Antibody variants against a bacterial four-helix bundle protein

The target is a four-helix bundle protein from bacteria: MRDFRSLDVWRKSHALTLQIHRLTEAFPKAESAGLGGTMRRWSANMTMKIAEACGRDTPFDYVASLRQSRGFATELEYQLLLARDLTFLVEGSYDPIQNDLVEVRKMLTGLIRSQAV

The starting antibody Fv, numbered sequentially along each chain: VH: DVQLQESGPSLVKPSQTLSLTCSVTGDSITDEDWSWIRKFPGNRLEYMGYVNYIGATYYNPSLKSRISITRDTSKNQYYLDLNSVTTEDTATYYCANLGRGYWGQGTLVTVSA VL: DIVLTQSPATLSVTPGNSVSLSCRASQSVGSALHWYQQKSHESPRLLIKAATNLLSGIPSRFSGSGSGTDFTLSINSVETEDFGMYFCQQSFIYPITFGGGTKLEIK

In silico complex, binder last:
Amino acid sequence: MRDFRSLDVWRKSHALTLQIHRLTEAFPKAESAGLGGTMRRWSANMTMKIAEACGRDTPFDYVASLRQSRGFATELEYQLLLARDLTFLVEGSYDPIQNDLVEVRKMLTGLIRSQAV
Amino acid sequence: DVQLQESGPSLVKPSQTLSLTCSVTGDSITDEDWSWIRKFPGNRLEYMGYVNYIGATYYNPSLKSRISITRDTSKNQYYLDLNSVTTEDTATYYCANLGRGYWGQGTLVTVSA
Amino acid sequence: DIVLTQSPATLSVTPGNSVSLSCRASQSVGSALHWYQQKSHESPRLLIKAATNLLSGIPSRFSGSGSGTDFTLSINSVETEDFGMYFCQQSFIYPITFGGGTKLEIK
Repeated sequence: MRDFRSLDVWRKSHALTLQIHRLTEAFPKAESAGLGGTMRRWSANMTMKIAEACGRDTPFDYVASLRQSRGFATELEYQLLLARDLTFLVEGSYDPIQNDLVEVRKMLTGLIRSQAV
Repeated sequence: DVQLQESGPSLVKPSQTLSLTCSVTGDSITDEDWSWIRKFPGNRLEYMGYVNYIGATYYNPSLKSRISITRDTSKNQYYLDLNSVTTEDTATYYCANLGRGYWGQGTLVTVSA
Repeated sequence: DIVLTQSPATLSVTPGNSVSLSCRASQSVGSALHWYQQKSHESPRLLIKAATNLLSGIPSRFSGSGSGTDFTLSINSVETEDFGMYFCQQSFIYPITFGGGTKLEIK
């Protein structure tokens, strides 16, 4: 039985999701509903797919859900870069958030590889 | 050994445009974000805006449409233009890279008739 | 805009003693709070990034703590070179804002 609350990757992913929600509320009003909304949805989906993986019956299905989480993490990386390039992110705030997101992606990769499929 | 140096007039008349240059040495401006900050009499600091590494800008709404920040990568310089100045724009102006903590020495600009 | 309130406005201290400077934000900035020192006729110098991260070259007697709305800069065993102005700055949302400063002066 897997409890998603016991996974470090879930804890870090959940914290990042909360951070994205707070950050994107500060975007210009129209952009908060646009790109900001997309970033909130993708960060939440990244975290939800980790929880979904913990509910799967087989190692194959566990890995499949983790791969979907990593897919959302990768797309979120692009969305964060786009927000930086459009000046929606405060000067100097991109690198710390990007580093946390890359760490989540690395943790997901390690979990996937540990299943030796 | 990154250095930033502000240059421009120390006195500007009301209703004119304040124009300042930041010269950057020891690194290229093309890969970094560059900002302008000013310090009013009484030690209040105000973030004015920046130009990012691809040339896009953000301006503090308090300056509305009066501000323009541009760059010239061939000269390794970026610029501040502040239109329609009043005596309330008297301040020490700094160029900076806030992400890395680099600041120029500051230049005092007085707006007076 | 996020207002950063620094207290006290002036802090008088005898060298060798320790001090704490406060910065309070009008809403949460997470850990996106930075500390600067500015001496007379000098530009601001970044001391602490992201609430707790001491920059390279800054003496270890400086430390930062806090998150959310309440932040503290601590100086253990103040030296004569530490006197001057100290500002906090938030980078959580635009516009970037600064605190009003704390003047650290010799008692």

Nothing here is measured in the laboratory; all structures and effects on binding are computed.

VH Tyr50 rests against target Thr87 and Glu91. Does Tyr50→Leu reduce the binder's affinity for the target?

Prediction: No, it raises the modelled affinity, and this variant becomes the baseline, the best design so far, on which the next is built. Leucine only grazes Thr87. VH Tyr58 now meets Thr87 and VL Phe92 meets target Leu23, while VH Asp33 loses its salt bridge to target Arg84. A smaller side chain may let neighboring residues settle more comfortably.

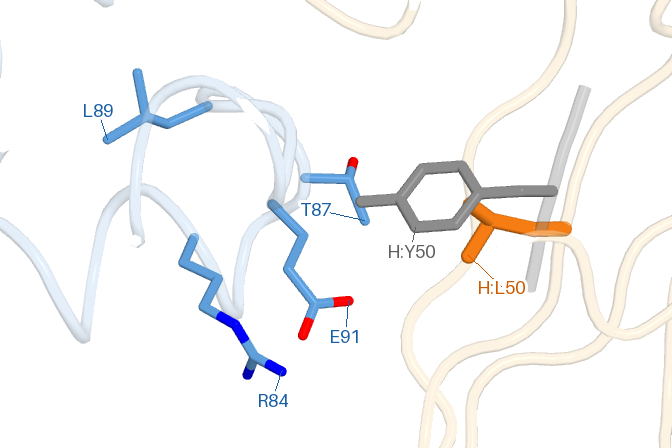
VH Tyr50→Leu near target Arg84, Thr87, Leu89 and Glu91, with the old side chain gray, the new one orange and target residues blue. In every panel, a dashed line is a polar contact in that particular model; the text counts only contacts that most of the models share.

VH Tyr58 lies against target Thr87. Is Tyr58→Phe worth making?

Prediction: Probably not; binding is predicted to fall, so Tyr58 stays. Phenylalanine hardly reaches Thr87, and VL Phe92 loses its contacts with target Leu23 and Ser93. The hydroxyl may help position the ring, although it shows no hydrogen bond to the target.

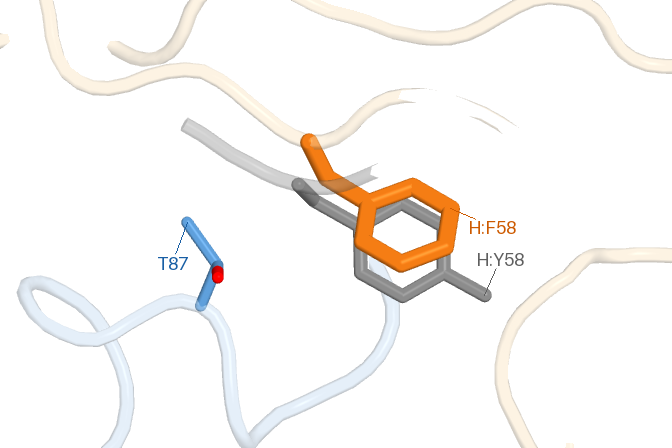
VH Tyr58→Phe beside target Thr87.

VH Tyr53 presses against target Asp85 and hydrogen-bonds to it. For binding, is Tyr53→Glu one to keep or toss?

Prediction: Toss; computed binding worsens greatly. The variant cannot be placed reliably on the target. Replacing a hydrogen-bond donor with a carboxylate beside Asp85 probably turns attraction into repulsion.

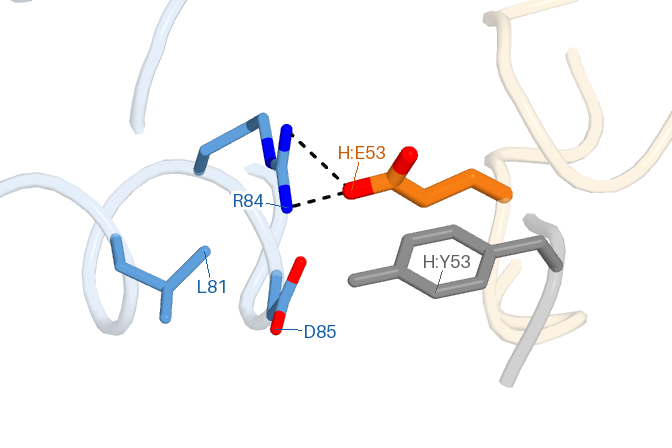
VH Tyr53→Glu with target Leu81, Arg84 and Asp85.

VL Tyr94 sits against target Thr87 and Val90. Can you tell me whether binding gets worse or better with Tyr94→Arg?

Prediction: Much worse, most likely, and Tyr94 stays. No dependable bound arrangement emerges. A long, charged side chain may be hard to accommodate next to the nonpolar Val90.

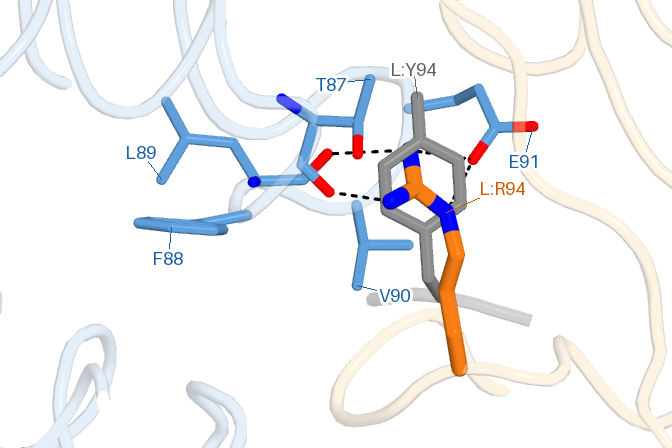
VL Tyr94→Arg along the target stretch from Thr87 to Glu91.

VH Asp33 lies close to target Glu91, another negative charge. Does Asp33→Ala reduce affinity?

Prediction: No, it leaves predicted affinity about as is, and the baseline stands. Alanine makes no lasting target contact, while the VL Ser91 backbone gains a hydrogen bond to target Ser93, and VL Tyr94 reaches target Leu89. The pairing of like charges seems to cost little.

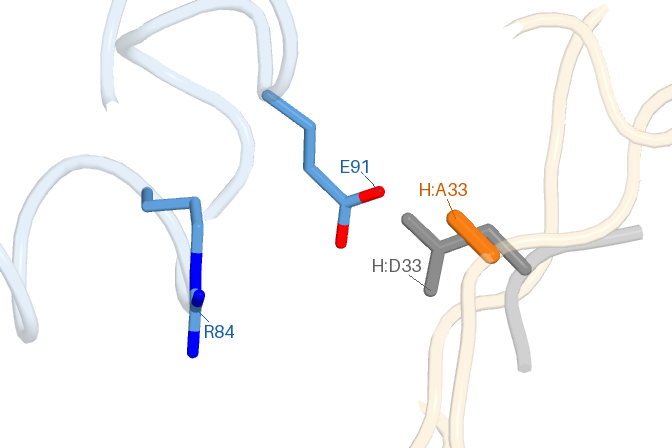
VH Asp33→Ala near target Arg84 and Glu91.

VH Tyr53 still has its close contact and hydrogen bond with target Asp85. Would Tyr53→Trp be worth it?

Prediction: Probably not; weaker binding is expected, and the substitution is dropped. Tryptophan keeps both interactions with Asp85, and VL Ala32 comes up against target Gly92. The contacts do not explain the decline.

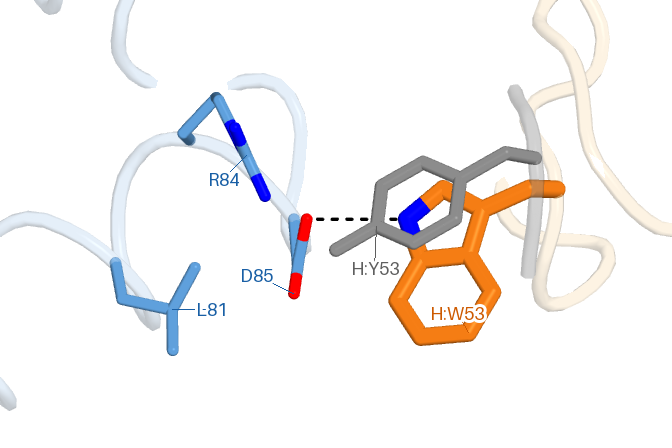
VH Tyr53→Trp with target Leu81, Arg84 and Asp85.

VH Tyr58 touches target Thr87, while VL Phe92 leans on target Leu23 and hydrogen-bonds through its backbone to target Ser93. Keep or toss VH Tyr58→Thr together with VL Phe92→Ile?

Prediction: Toss; modelled binding is far worse. The complex has no trustworthy structure. Trading both aromatic rings for shorter, branched side chains may remove too much contact surface, but the blame cannot be divided between them.

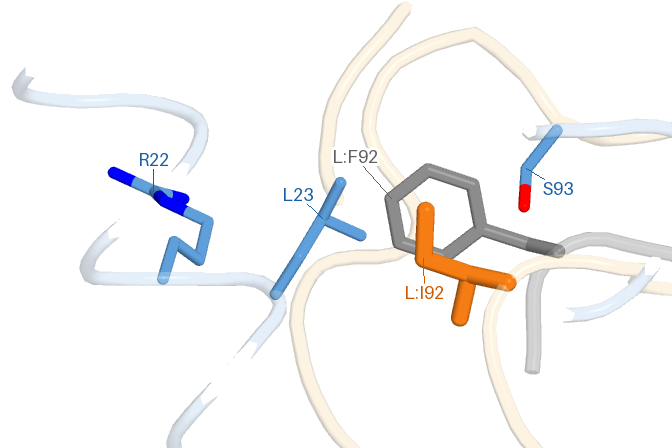
VL Phe92→Ile with target Arg22, Leu23 and Ser93.

VH Tyr53 engages target Asp85, and VL Phe92 engages target Leu23 and Ser93. Does binding get worse or better with VH Tyr53→Arg plus VL Phe92→Tyr?

Prediction: Better, most likely, and both substitutions enter the baseline. Arg53 lies against target Arg84 despite their shared charge. Tyr92 meets target Arg22 and hydrogen-bonds to its backbone, a bond that phenylalanine's side chain cannot make. VH Ser35 and Tyr47 gain hydrogen bonds to target Glu91, which VH Leu50 now touches too. These added polar contacts may explain the gain, though neither substitution can be credited alone.

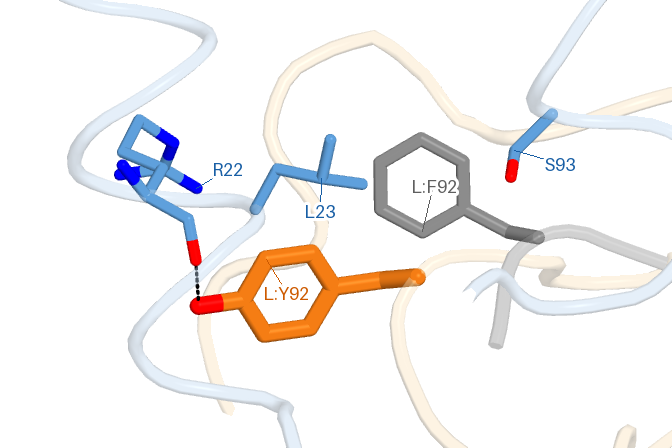
VL Phe92→Tyr with target Arg22, Leu23 and Ser93.

VH Asp33 only brushes target Arg84 and Glu91, and VL Tyr92 holds onto target Arg22. Does combining VH Asp33→Asn with VL Tyr92→Phe reduce affinity?

Prediction: Yes, it reduces the computed affinity, so neither is kept. Asn33 hydrogen-bonds to target Glu91, but VH Tyr47, Leu50 and Leu98 lose contacts with that residue. Phe92 returns to target Leu23 and Ser93, giving up Arg22. The missing hydroxyl may matter, but the paired change leaves that open.

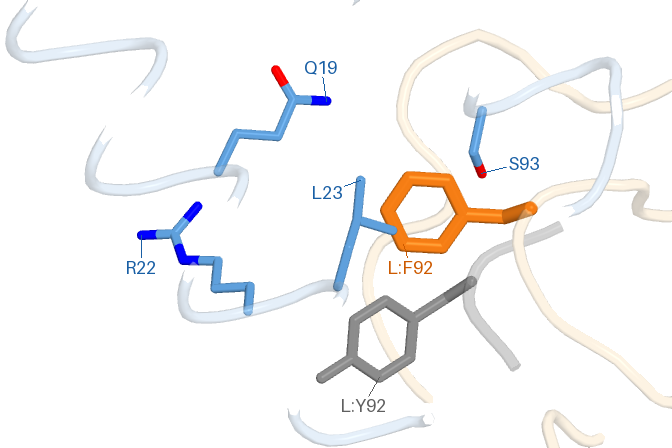
VL Tyr92→Phe with target Gln19, Arg22, Leu23 and Ser93.

VL Tyr94 now rests on target Val90 and hydrogen-bonds to the backbone of target Glu91. Is Tyr94→Phe worthwhile?

Prediction: Probably not; binding is predicted to fall sharply, and the baseline is unchanged. The model finds no convincing placement. Only the hydroxyl is removed, suggesting that a ring this large needs its polar tip to sit well against the target's backbone.

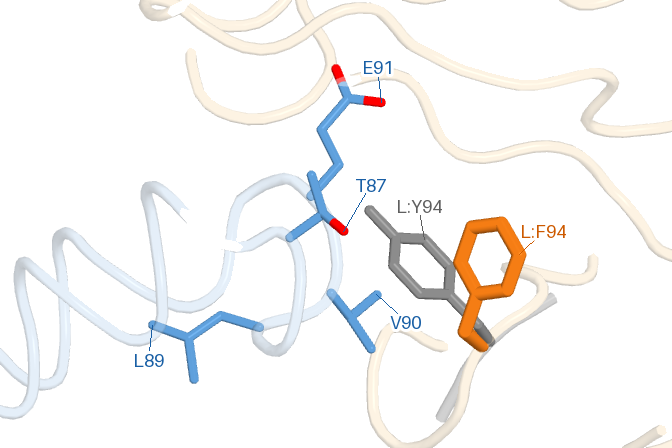
VL Tyr94→Phe, laid onto the baseline's pose, with target Thr87, Leu89, Val90 and Glu91.

Starting again from VL Tyr94, with its hold on target Val90 and the Glu91 backbone, is Tyr94→Pro one to keep or toss?

Prediction: Toss; expected binding worsens. Proline touches target Ala26 and Val90 but offers no side-chain hydrogen bond, and VH Leu50 loses touch with target Glu91. Its compact ring may fit more easily than phenylalanine's without making up for the missing polar group.

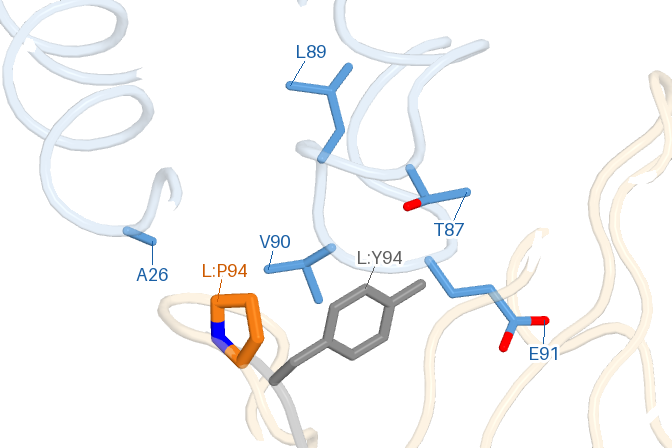
VL Tyr94→Pro with target Ala26, Thr87, Leu89, Val90 and Glu91.

VH Leu50 sits against target Glu91. Can you tell me which way binding goes with Leu50→Gly?

Prediction: Worse, most likely, so Leu50 stays. Glycine keeps no regular contact with the target, VH Tyr47 loses its hydrogen bond to Glu91, and VH Glu32 comes near the like-charged target Asp95. Although leucine is predicted to beat tyrosine here, removing the side chain altogether probably leaves a gap.

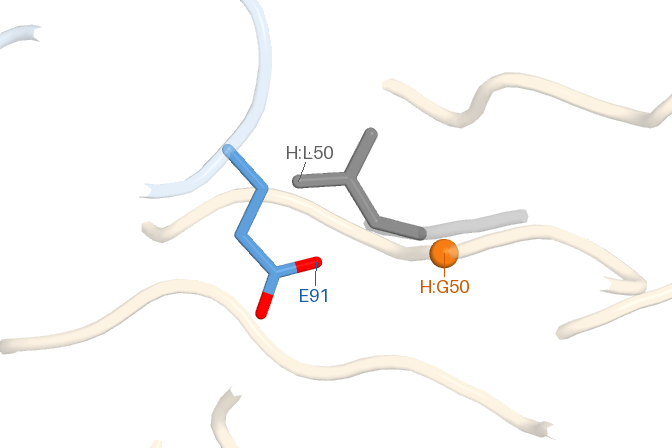
VH Leu50→Gly beside target Glu91.

VH Arg53 lies alongside target Arg84, positive charge next to positive charge. Does Arg53→Phe reduce affinity?

Prediction: Yes, it greatly reduces the modelled affinity, and Arg53 is retained. Phenylalanine settles against target Asp85, the binder shifts, and VH Ser35, Tyr47 and Leu50 lose their contacts with target Glu91. A purely nonpolar ring probably suits this charged patch poorly, whereas arginine can donate hydrogen bonds and complement nearby acids.

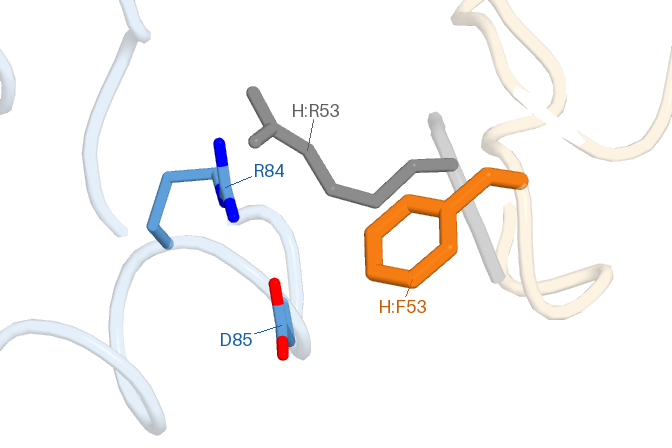
VH Arg53→Phe with target Arg84 and Asp85.

VL Ser91 makes only glancing contact with target Val90, Glu91 and Ser93. Is Ser91→Glu worth it?

Prediction: Probably, yes. A gain in binding is predicted, and this variant becomes the baseline. The new glutamate fits against target Val90, Glu91 and Gly92 and hydrogen-bonds to the Gly92 backbone. VH Arg53 forms a salt bridge with target Glu91, which loses its contacts with VH Ser35, Tyr47 and Leu50, and the VH Thr57 backbone bonds to target Thr87. Glutamate's greater reach and the new salt bridge may outweigh the cost of bringing another acid near target Glu91.

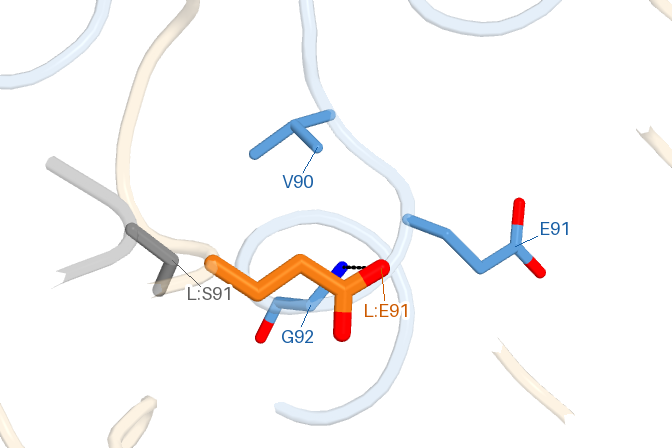
VL Ser91→Glu with target Val90, Glu91 and Gly92.

In this baseline, VL Tyr94 spreads over target Thr87, Phe88 and Val90. Keep or toss Tyr94→Asn?

Prediction: Either. Computed binding is about the same, and the baseline keeps Tyr94. Asparagine still touches Val90 and hydrogen-bonds to the Thr87 backbone, while VH Thr57 loses its bond to Thr87 and VL Ile96 leaves Val90. A neutral side chain that can bond to the target's backbone may compensate for the lost ring, at least in this setting.

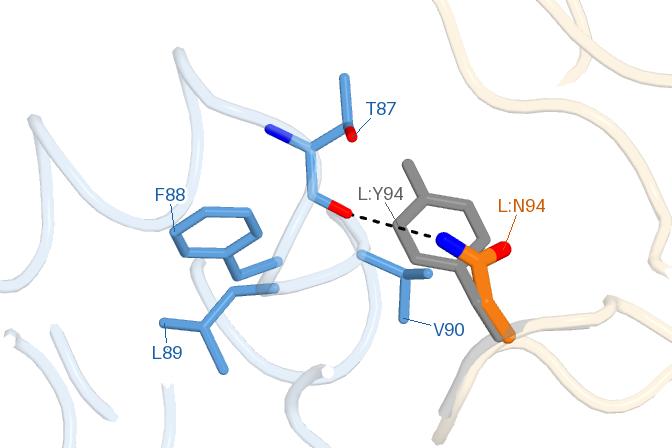
VL Tyr94→Asn with target Thr87, Phe88, Leu89 and Val90.

VH Leu50 now just skims target Thr87. Does binding get worse or better with Leu50→Met?

Prediction: Most likely neither, so Leu50 remains. Methionine makes fuller contact with Thr87, but the VH Thr57 backbone loses its hydrogen bond there. Either medium-sized nonpolar side chain seems to fill the space adequately.

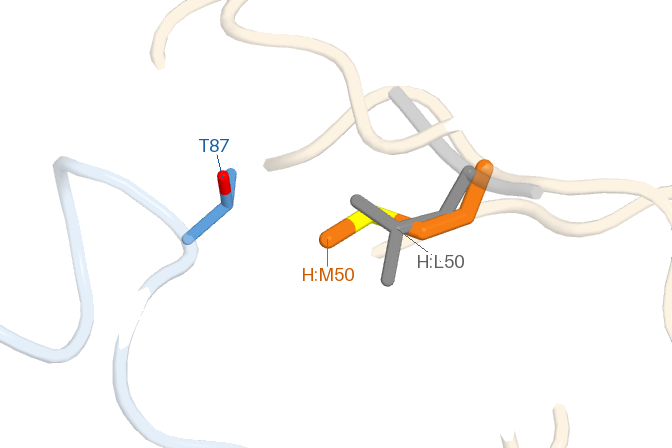
VH Leu50→Met beside target Thr87.

VH Ile54 rests against target Asp85. Does Ile54→Val reduce affinity?

Prediction: No, expected affinity stays about level, and the baseline is unchanged. Valine keeps the contact with Asp85, so isoleucine's extra carbon appears to add little.

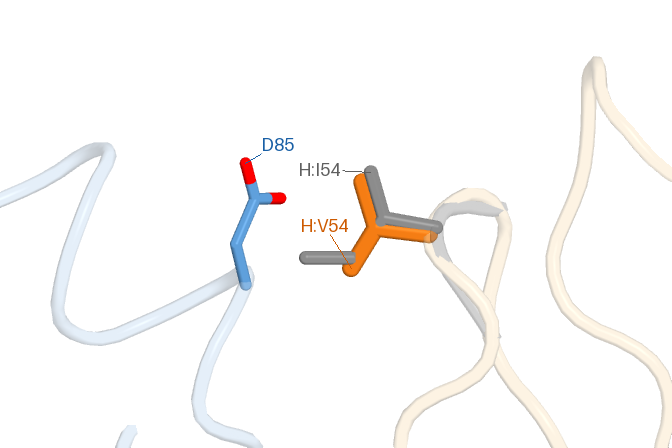
VH Ile54→Val beside target Asp85.

The best design overall carries VH Tyr50→Leu and Tyr53→Arg with VL Ser91→Glu and Phe92→Tyr. It is predicted to bind far better than the starting antibody, with a confidently modelled interface.

Its sequence is: VH: DVQLQESGPSLVKPSQTLSLTCSVTGDSITDEDWSWIRKFPGNRLEYMGLVNRIGATYYNPSLKSRISITRDTSKNQYYLDLNSVTTEDTATYYCANLGRGYWGQGTLVTVSA VL: DIVLTQSPATLSVTPGNSVSLSCRASQSVGSALHWYQQKSHESPRLLIKAATNLLSGIPSRFSGSGSGTDFTLSINSVETEDFGMYFCQQEYIYPITFGGGTKLEIK

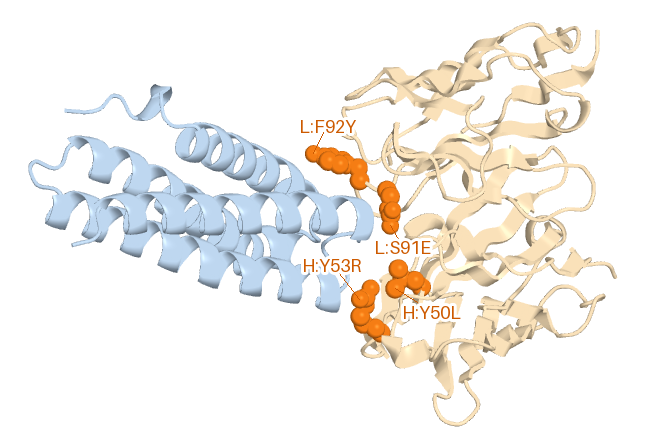
The final complex, with the target pale blue, the binder pale orange and the side chains that differ from the start as orange spheres.

What does this target want from a binder?

The predictions favor a close fit to the target stretch from Arg84 to Ser93, mainly through the second hypervariable loop of VH and the third of VL. At VL 91 they favor glutamate over serine, reaching the target's Gly92 backbone. At VL 94 they favor a neutral hydrogen-bonding side chain beside target Val90, either tyrosine or, in the final setting, asparagine. Tyrosine at VL 92, though introduced only in a pair, ends up against target Leu23, and VL Ile93 and Ile96 supply nonpolar contact with target Ala26 and Val90.

In VH, the predictions favor arginine at 53, which pairs with target Glu91, tyrosine at 58 against target Thr87, and a medium-sized nonpolar residue at 50. Position 54 accepts isoleucine or valine, and Asp33 appears dispensable in the baseline where it alone is changed.

The substitutions to avoid, by these predictions, are glutamate, phenylalanine or tryptophan at VH 53, glycine at VH 50, phenylalanine at VH 58, and arginine, phenylalanine or proline at VL 94. Nearby like charges are not enough to reject a design, since the one with the best predicted binding still has VH Arg53 near target Arg84 and VH Asp33 near target Glu91.